# Varying a minibinder against MerR

The target was the regulatory protein MerR from Actinomycetes, or possibly one domain of it. Its site was largely helical, with a hydrophobic patch bordered by polar loops and by strands bearing arginines.

Target sequence: MAVDKLDDEDYPAWTMGQAADALDVQPAFLRSLDAAEVVQAHRSSGGHRRYSRRQLRLAARVRELFDDGMTLAAAERIVRLEDELAASRAENADLRRRLGEQAESTETERED

Starting binder, 93 residues: SVTEEELRELVEAEAAIVAEKFGVEPFDDEAIDAVTKGAENFVKGEGTEDMKKIAQFAREVLSVLAFLAQRGNTEKYEELLKTVQDPAFHADD

Predicted complex (target, then binder):
Amino acid sequence: MAVDKLDDEDYPAWTMGQAADALDVQPAFLRSLDAAEVVQAHRSSGGHRRYSRRQLRLAARVRELFDDGMTLAAAERIVRLEDELAASRAENADLRRRLGEQAESTETERED
Amino acid sequence: SVTEEELRELVEAEAAIVAEKFGVEPFDDEAIDAVTKGAENFVKGEGTEDMKKIAQFAREVLSVLAFLAQRGNTEKYEELLKTVQDPAFHADD
């Protein structure tokens, strides 16, 4: 049961205090992101904020972009470009692996 | 002890930095007053007079306000001004 919850990126396992400590921000930052509906915390039965691992990554990225002094428009574009670059690099690596296997086969046949 | 005047001066300084970085209009007196009240409540709630933590609080809240202003989300902007002044905001786990 608990192990399954740890594998779920959307399971809200983290308290606000734990999240704030991990991100090196004041709890008020997380409260402000919640109020702005940028990162909306889950609420436990006792009414306490809980954050998922996915939400922690989003909040961390927002903090980093704010700390770098970027406008939010520029920060949003940079995040999109970073995601696109990562996807392109993964595809490129896969294509090169396949081309390397093809070249290896061709070289072996040529030597014959 | 940190005075309200010292907190307001700190908030004004952070607000100028944030407004320039985010490319938004300078924060008006209403916003400065709200964040200053928020800073006062932060000091009481956290039991701290560490000026670096107070400055971090102000900068972080002002950054979210600047974000909302950039997107024209007046409703959430005004809601945040209201909630940051409420002592319950600072105790809301």

The binder laid its third helix across target Phe29, Ala36 and Phe66, while its C-terminal end reached target Arg31, Arg43 and Arg49. All structures and outcomes here were computed, and none was checked by experiment. Each step was compared with the baseline, the best design up to that point.

## Step 1: Ser63Val

Binder Ser63, in helix 3, rested against target Phe66. Valine left predicted binding about level and was not kept. It touched the same ring, and contacts shifted elsewhere, apparently with little net effect.

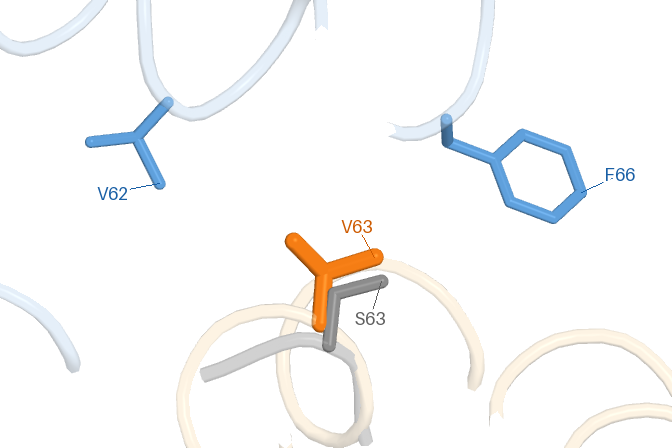
Ser63Val near target Val62 and Phe66, with the old side chain gray, the new one orange and target residues blue. Only one of the repeated predictions is pictured each time, with dashes for its possible hydrogen bonds; the description keeps to bonds found in a majority of the models.

## Step 2: Val64Glu/Ala91Arg

Binder Val64, in helix 3, sat against target Phe29 and Ser32, while Ala91 in helix 5 grazed target Arg31. The pair scored below the baseline, and no reliable complex emerged. Burying a carboxylate beside a phenyl ring was the likelier problem, although neither substitution was tested alone.

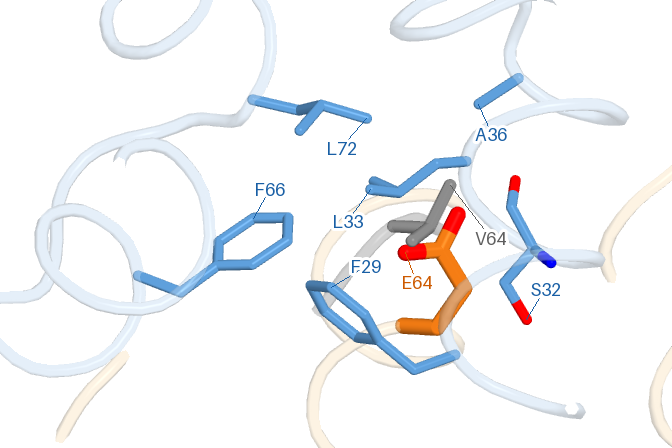
Val64Glu amid target Phe29, Ser32 and Leu33.

## Step 3: Val61Pro

Binder Val61 only brushed target Ser32. Proline was predicted to diminish binding, and the binder could not be placed with confidence. Lacking a backbone amide hydrogen, proline probably disrupted helix 3, which carried much of the interface.

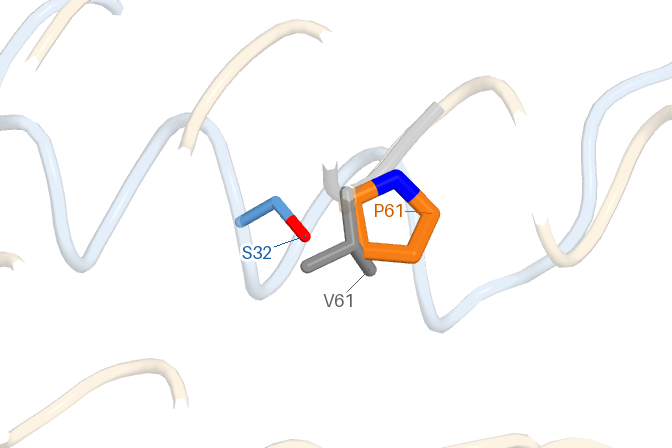
Val61Pro beside target Ser32.

## Step 4: Gln56His/Val64Ser

Binder Gln56, in helix 3, hydrogen-bonded to target Gln26 and the Asp24 backbone, and binder Val64 met target Phe29 and Ser32. Replacing both was computed to be unfavorable and left the binding mode uncertain. Lost hydrogen bonds, lost hydrophobic packing or both could have been responsible.

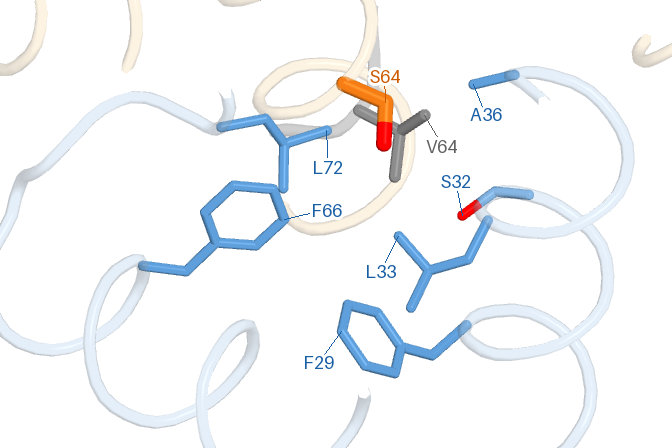
Val64Ser with target Phe29, Ser32 and Ala36.

## Step 5: Ala91Asn

Binder Ala91 lay at the fringe of target Arg31. Asparagine scored level with the baseline, which stayed in place. Its contact was just as faint, suggesting that this side chain contributed little.

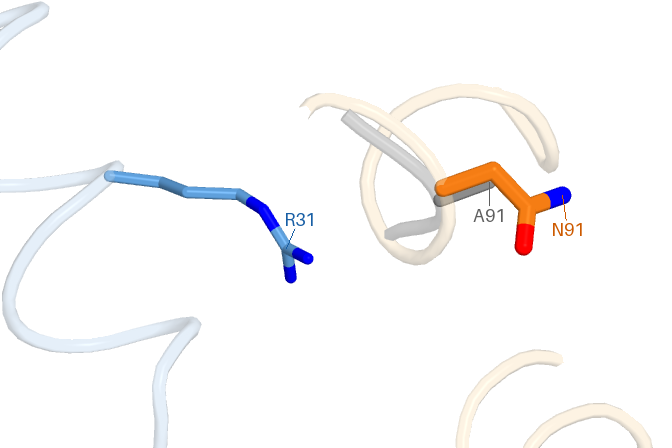
Ala91Asn next to target Arg31.

## Step 6: Lys76Leu

Binder Lys76, in helix 4, lay along target Glu37 and formed a salt bridge with it. Predicted affinity rose with leucine, which entered the baseline. Leu76 retained contact with target Glu37 and added Ala36. Covering that small nonpolar surface was probably worth more than a salt bridge competing with water.

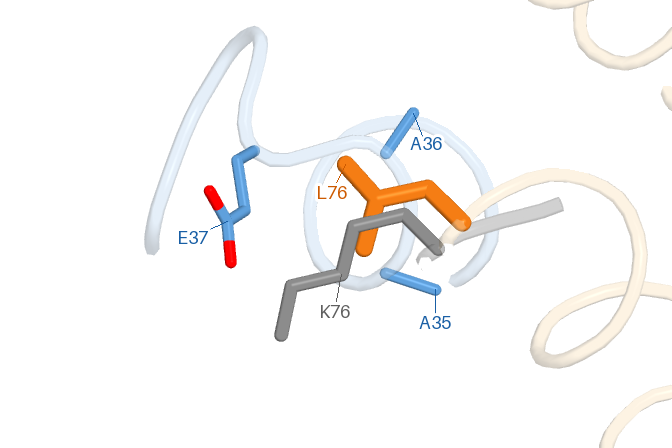
Lys76Leu facing target Ala35, Ala36 and Glu37.

## Step 7: Lys21Asn

In the new baseline, binder Lys21 reached from helix 1 to touch target Gly69 and hydrogen-bond to the Asp67 backbone. Asparagine was expected to hurt binding. It lost the hydrogen bond and scarcely met Gly69, presumably because it was too short to span the gap.

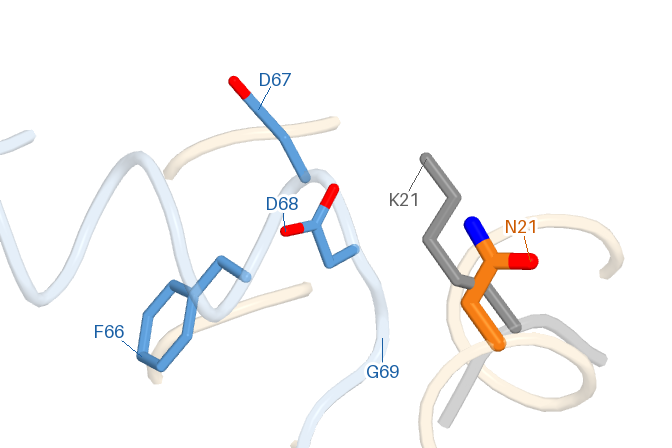
Lys21Asn near target Asp67 and Gly69.

## Step 8: Glu60Trp/Asp93Val

Binder Glu60, in helix 3, contacted target Val25 and Phe29 and hydrogen-bonded to the Gln26 backbone. The binder's terminal Asp93 touched target Met16 and hydrogen-bonded to His48 and the Arg49 backbone. The double substitution scored below the baseline.

Trp60 spread as far as target Arg63 and Phe66, but the glutamate's hydrogen bond vanished, as did the contacts of binder Gln56. Val93 held only a backbone bond to target Arg49. Extra packing and new backbone bonds to target Gln26 apparently did not repay these losses.

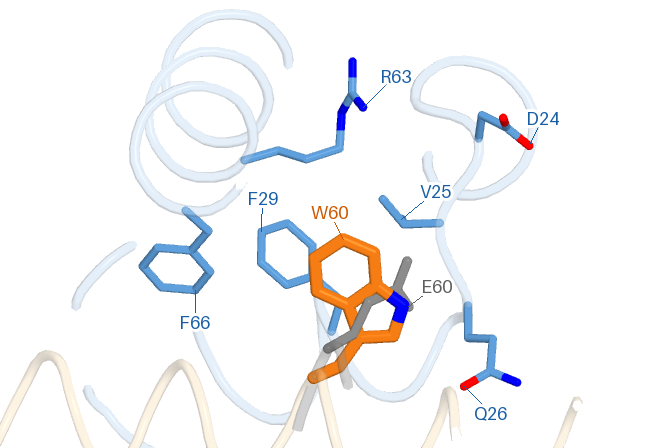
Glu60Trp among target Val25, Gln26, Phe29, Arg63 and Phe66.

## Step 9: Phe67Pro

Binder Phe67, in helix 3, nestled among target Val38, Phe66, Met70, Ala75 and Ile78. With proline, predicted affinity fell sharply, and no convincing arrangement was found. The substitution likely both emptied a hydrophobic pocket and distorted the helix.

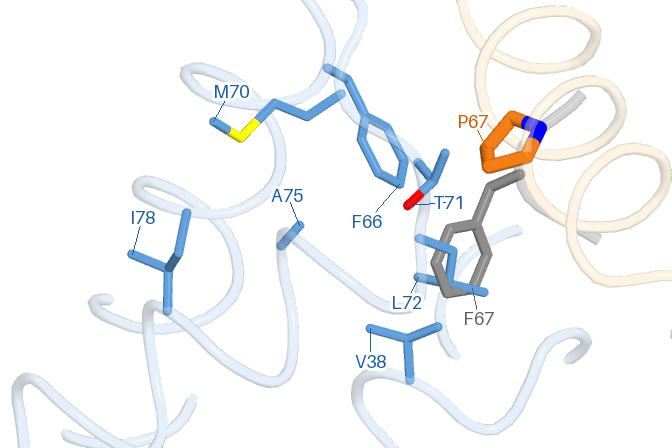
Phe67Pro with target Val38, Phe66, Met70 and Ile78.

## Step 10: Phe67Ile/His90Gln

Binder Phe67 occupied that same pocket, and His90 in helix 5 bonded through its backbone to target Arg31. The pair was computed to be roughly neutral and was not adopted. Ile67 found target Leu65 and Leu72, while Gln90 preserved the backbone bond. An aromatic ring therefore seemed dispensable at binder position 67, provided the replacement was hydrophobic and suited a helix.

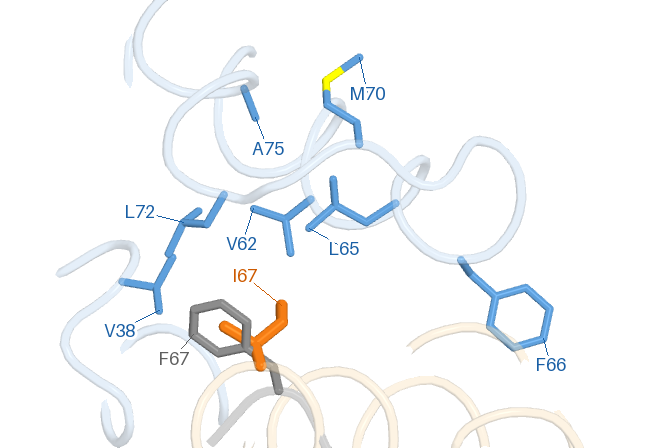
Phe67Ile near target Leu65, Phe66 and Leu72.

## Step 11: Phe22Tyr

Binder Phe22, in helix 1, leaned on target Phe66 and Met70. Tyrosine was predicted to diminish binding. It kept Phe66 but lost Met70, perhaps because the added hydroxyl fitted poorly in these nonpolar surroundings.

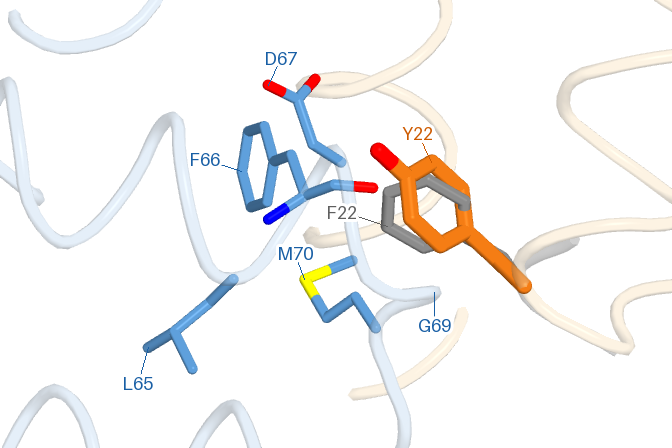
Phe22Tyr beside target Phe66 and Met70.

## Step 12: Val61Ile/Gln85Lys

Binder Val61 skimmed target Ala28 and Ser32, whereas Gln85 in helix 4 had no consistent partner on the target. Together the substitutions scored above the baseline, and both were carried forward. Ile61 settled against Ala28, and Lys85 made no lasting contact. The gain could have reflected closer packing or an indirect effect of the added charge on this acidic binder.

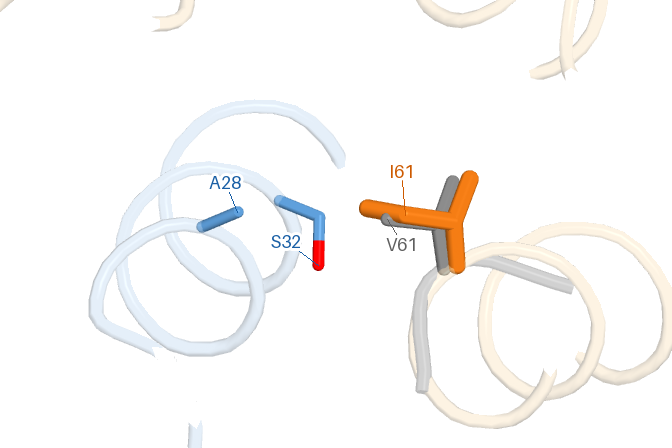
Val61Ile opposite target Ala28 and Ser32.

## Step 13: Leu76Asn

Binder Leu76 covered target Ala36 and Glu37. Asparagine was computed to be strongly unfavorable, even though it kept both contacts and added a hydrogen bond to the Ala36 backbone. Elsewhere, contacts with target Asp68 and Met70 disappeared. As in the comparison with lysine, the position seemed to prefer a nonpolar side chain, possibly because an amide is costly to strip of water.

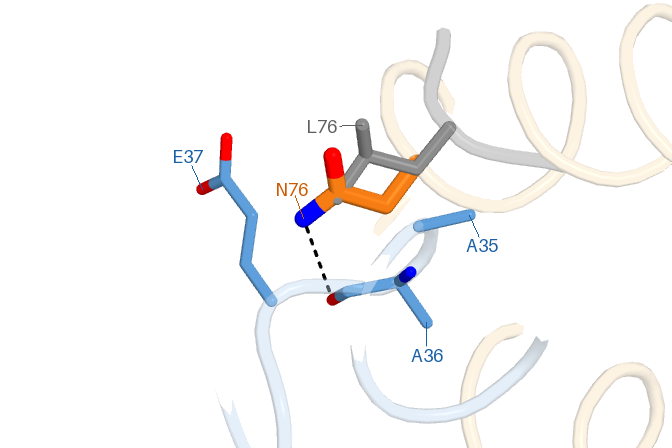
Leu76Asn alongside target Ala35, Ala36 and Glu37.

## Step 14: Arg71Ile/Thr83Leu

Binder Arg71, in helix 3, by now only grazed target Ala75 and Val79, and Thr83 in helix 4 had no stable target contact. The pair was predicted to boost binding and became the baseline.

Ile71 made no persistent contact, and Leu83 just reached target Ala35. Binder Lys21 moved its hydrogen bond to the target Phe66 backbone, binder Gln70 met target Thr71, and packing against target Met70 was lost. These modest shifts did not clearly explain the gain.

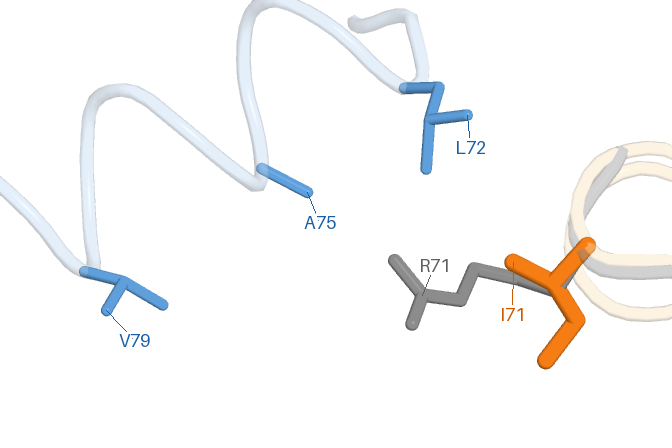
Arg71Ile near target Leu72, Ala75 and Val79.

## Step 15: Phe89His

Binder Phe89, in helix 5, pressed against target Arg31 and Ser32, and its backbone hydrogen-bonded to Arg31. Histidine scored far below the baseline and yielded no trustworthy complex. Its smaller, more polar ring probably could not anchor this end of the binder.

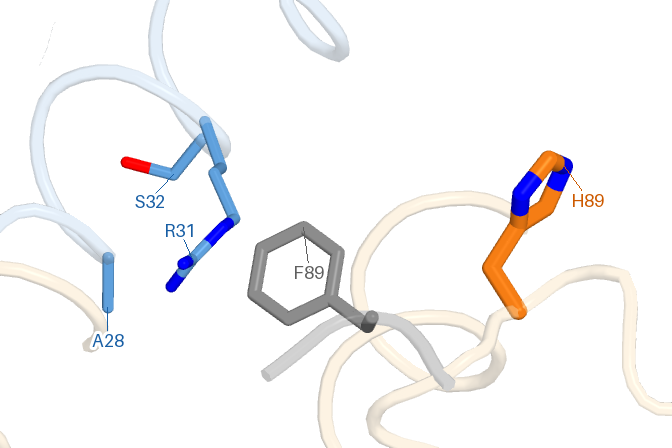
Phe89His laid onto the earlier design's pose, with target Ala28, Arg31 and Ser32.

## Step 16: Ile61Val

Binder Ile61 rested on target Ala28. Restoring valine left predicted affinity essentially unchanged, so isoleucine stayed. Val61 again only brushed target Ala28 and Ser32. The extra methyl group thus seemed to matter little, hinting that Gln85Lys had contributed in step 12, although the background had since changed.

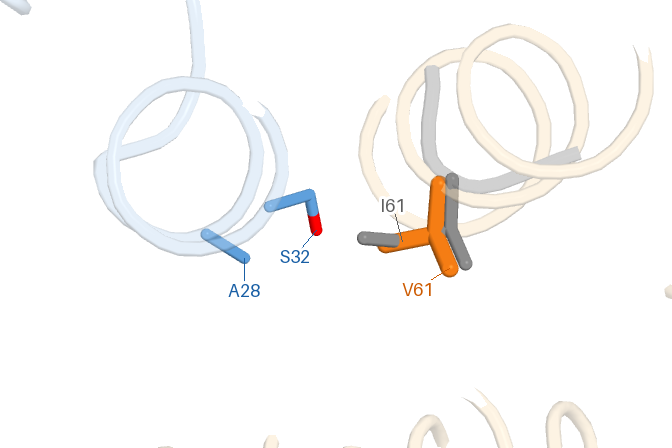
Ile61Val beside target Ala28 and Ser32.

## Step 17: Phe57Leu/Phe89Ile

Binder Phe57, in helix 3, covered target Ala28, while binder Phe89 lay against target Arg31 and Ser32. Exchanging both rings for aliphatic side chains was expected to hurt binding severely, and the binder had no dependable placement. Given step 15, losing Phe89 may have been enough, but a cost from Phe57Leu could not be excluded.

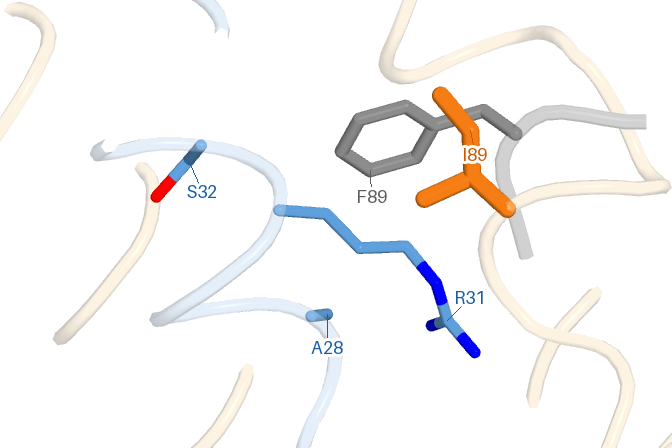
Phe89Ile overlaid on the earlier design's pose, near target Ala28, Arg31 and Ser32.

## The final design: Val61Ile/Arg71Ile/Lys76Leu/Thr83Leu/Gln85Lys

The best design was the one from step 14. It scored far above the start, with a confidently predicted interface.

Final sequence: SVTEEELRELVEAEAAIVAEKFGVEPFDDEAIDAVTKGAENFVKGEGTEDMKKIAQFAREILSVLAFLAQIGNTELYEELLKLVKDPAFHADD

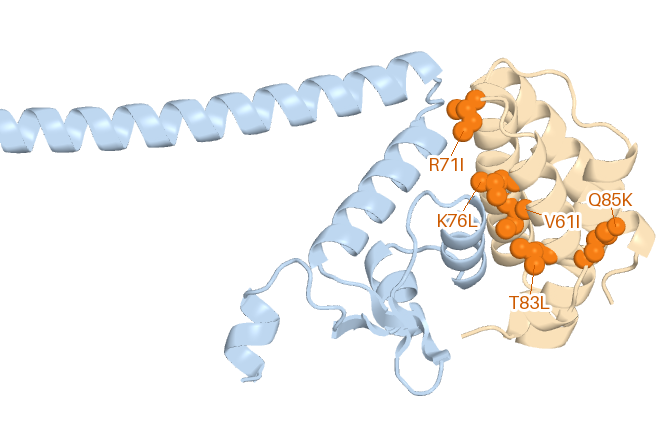
The final complex, with the target pale blue, the binder pale orange and side chains that differ from the start as orange spheres.

## What the predictions favored

The predictions favored an unbroken binder helix 3 presenting nonpolar side chains: Phe57 toward target Ala28, Val64 toward Phe29, Phe67 toward Val38 and Phe66, and Leu68 toward Ala36. Isoleucine appeared acceptable at binder position 67. On the binder's flanks, leucine was preferred to lysine or asparagine at 76, and phenylalanine to tyrosine at 22 and especially to histidine at 89.

Around this core, the best model used long polar side chains, binder Lys21, Gln56 and Glu60, to reach the target backbone. Binder Asp92, never varied, paired with target Arg43 and Arg49. The predictions argued against proline in helix 3, against shortening Lys21 to asparagine, and against adding polarity at binder positions 22, 76 or 89. Paired substitutions suggested, less firmly, avoiding a polar residue at 64 and trading the rim's hydrogen bonds for bulk.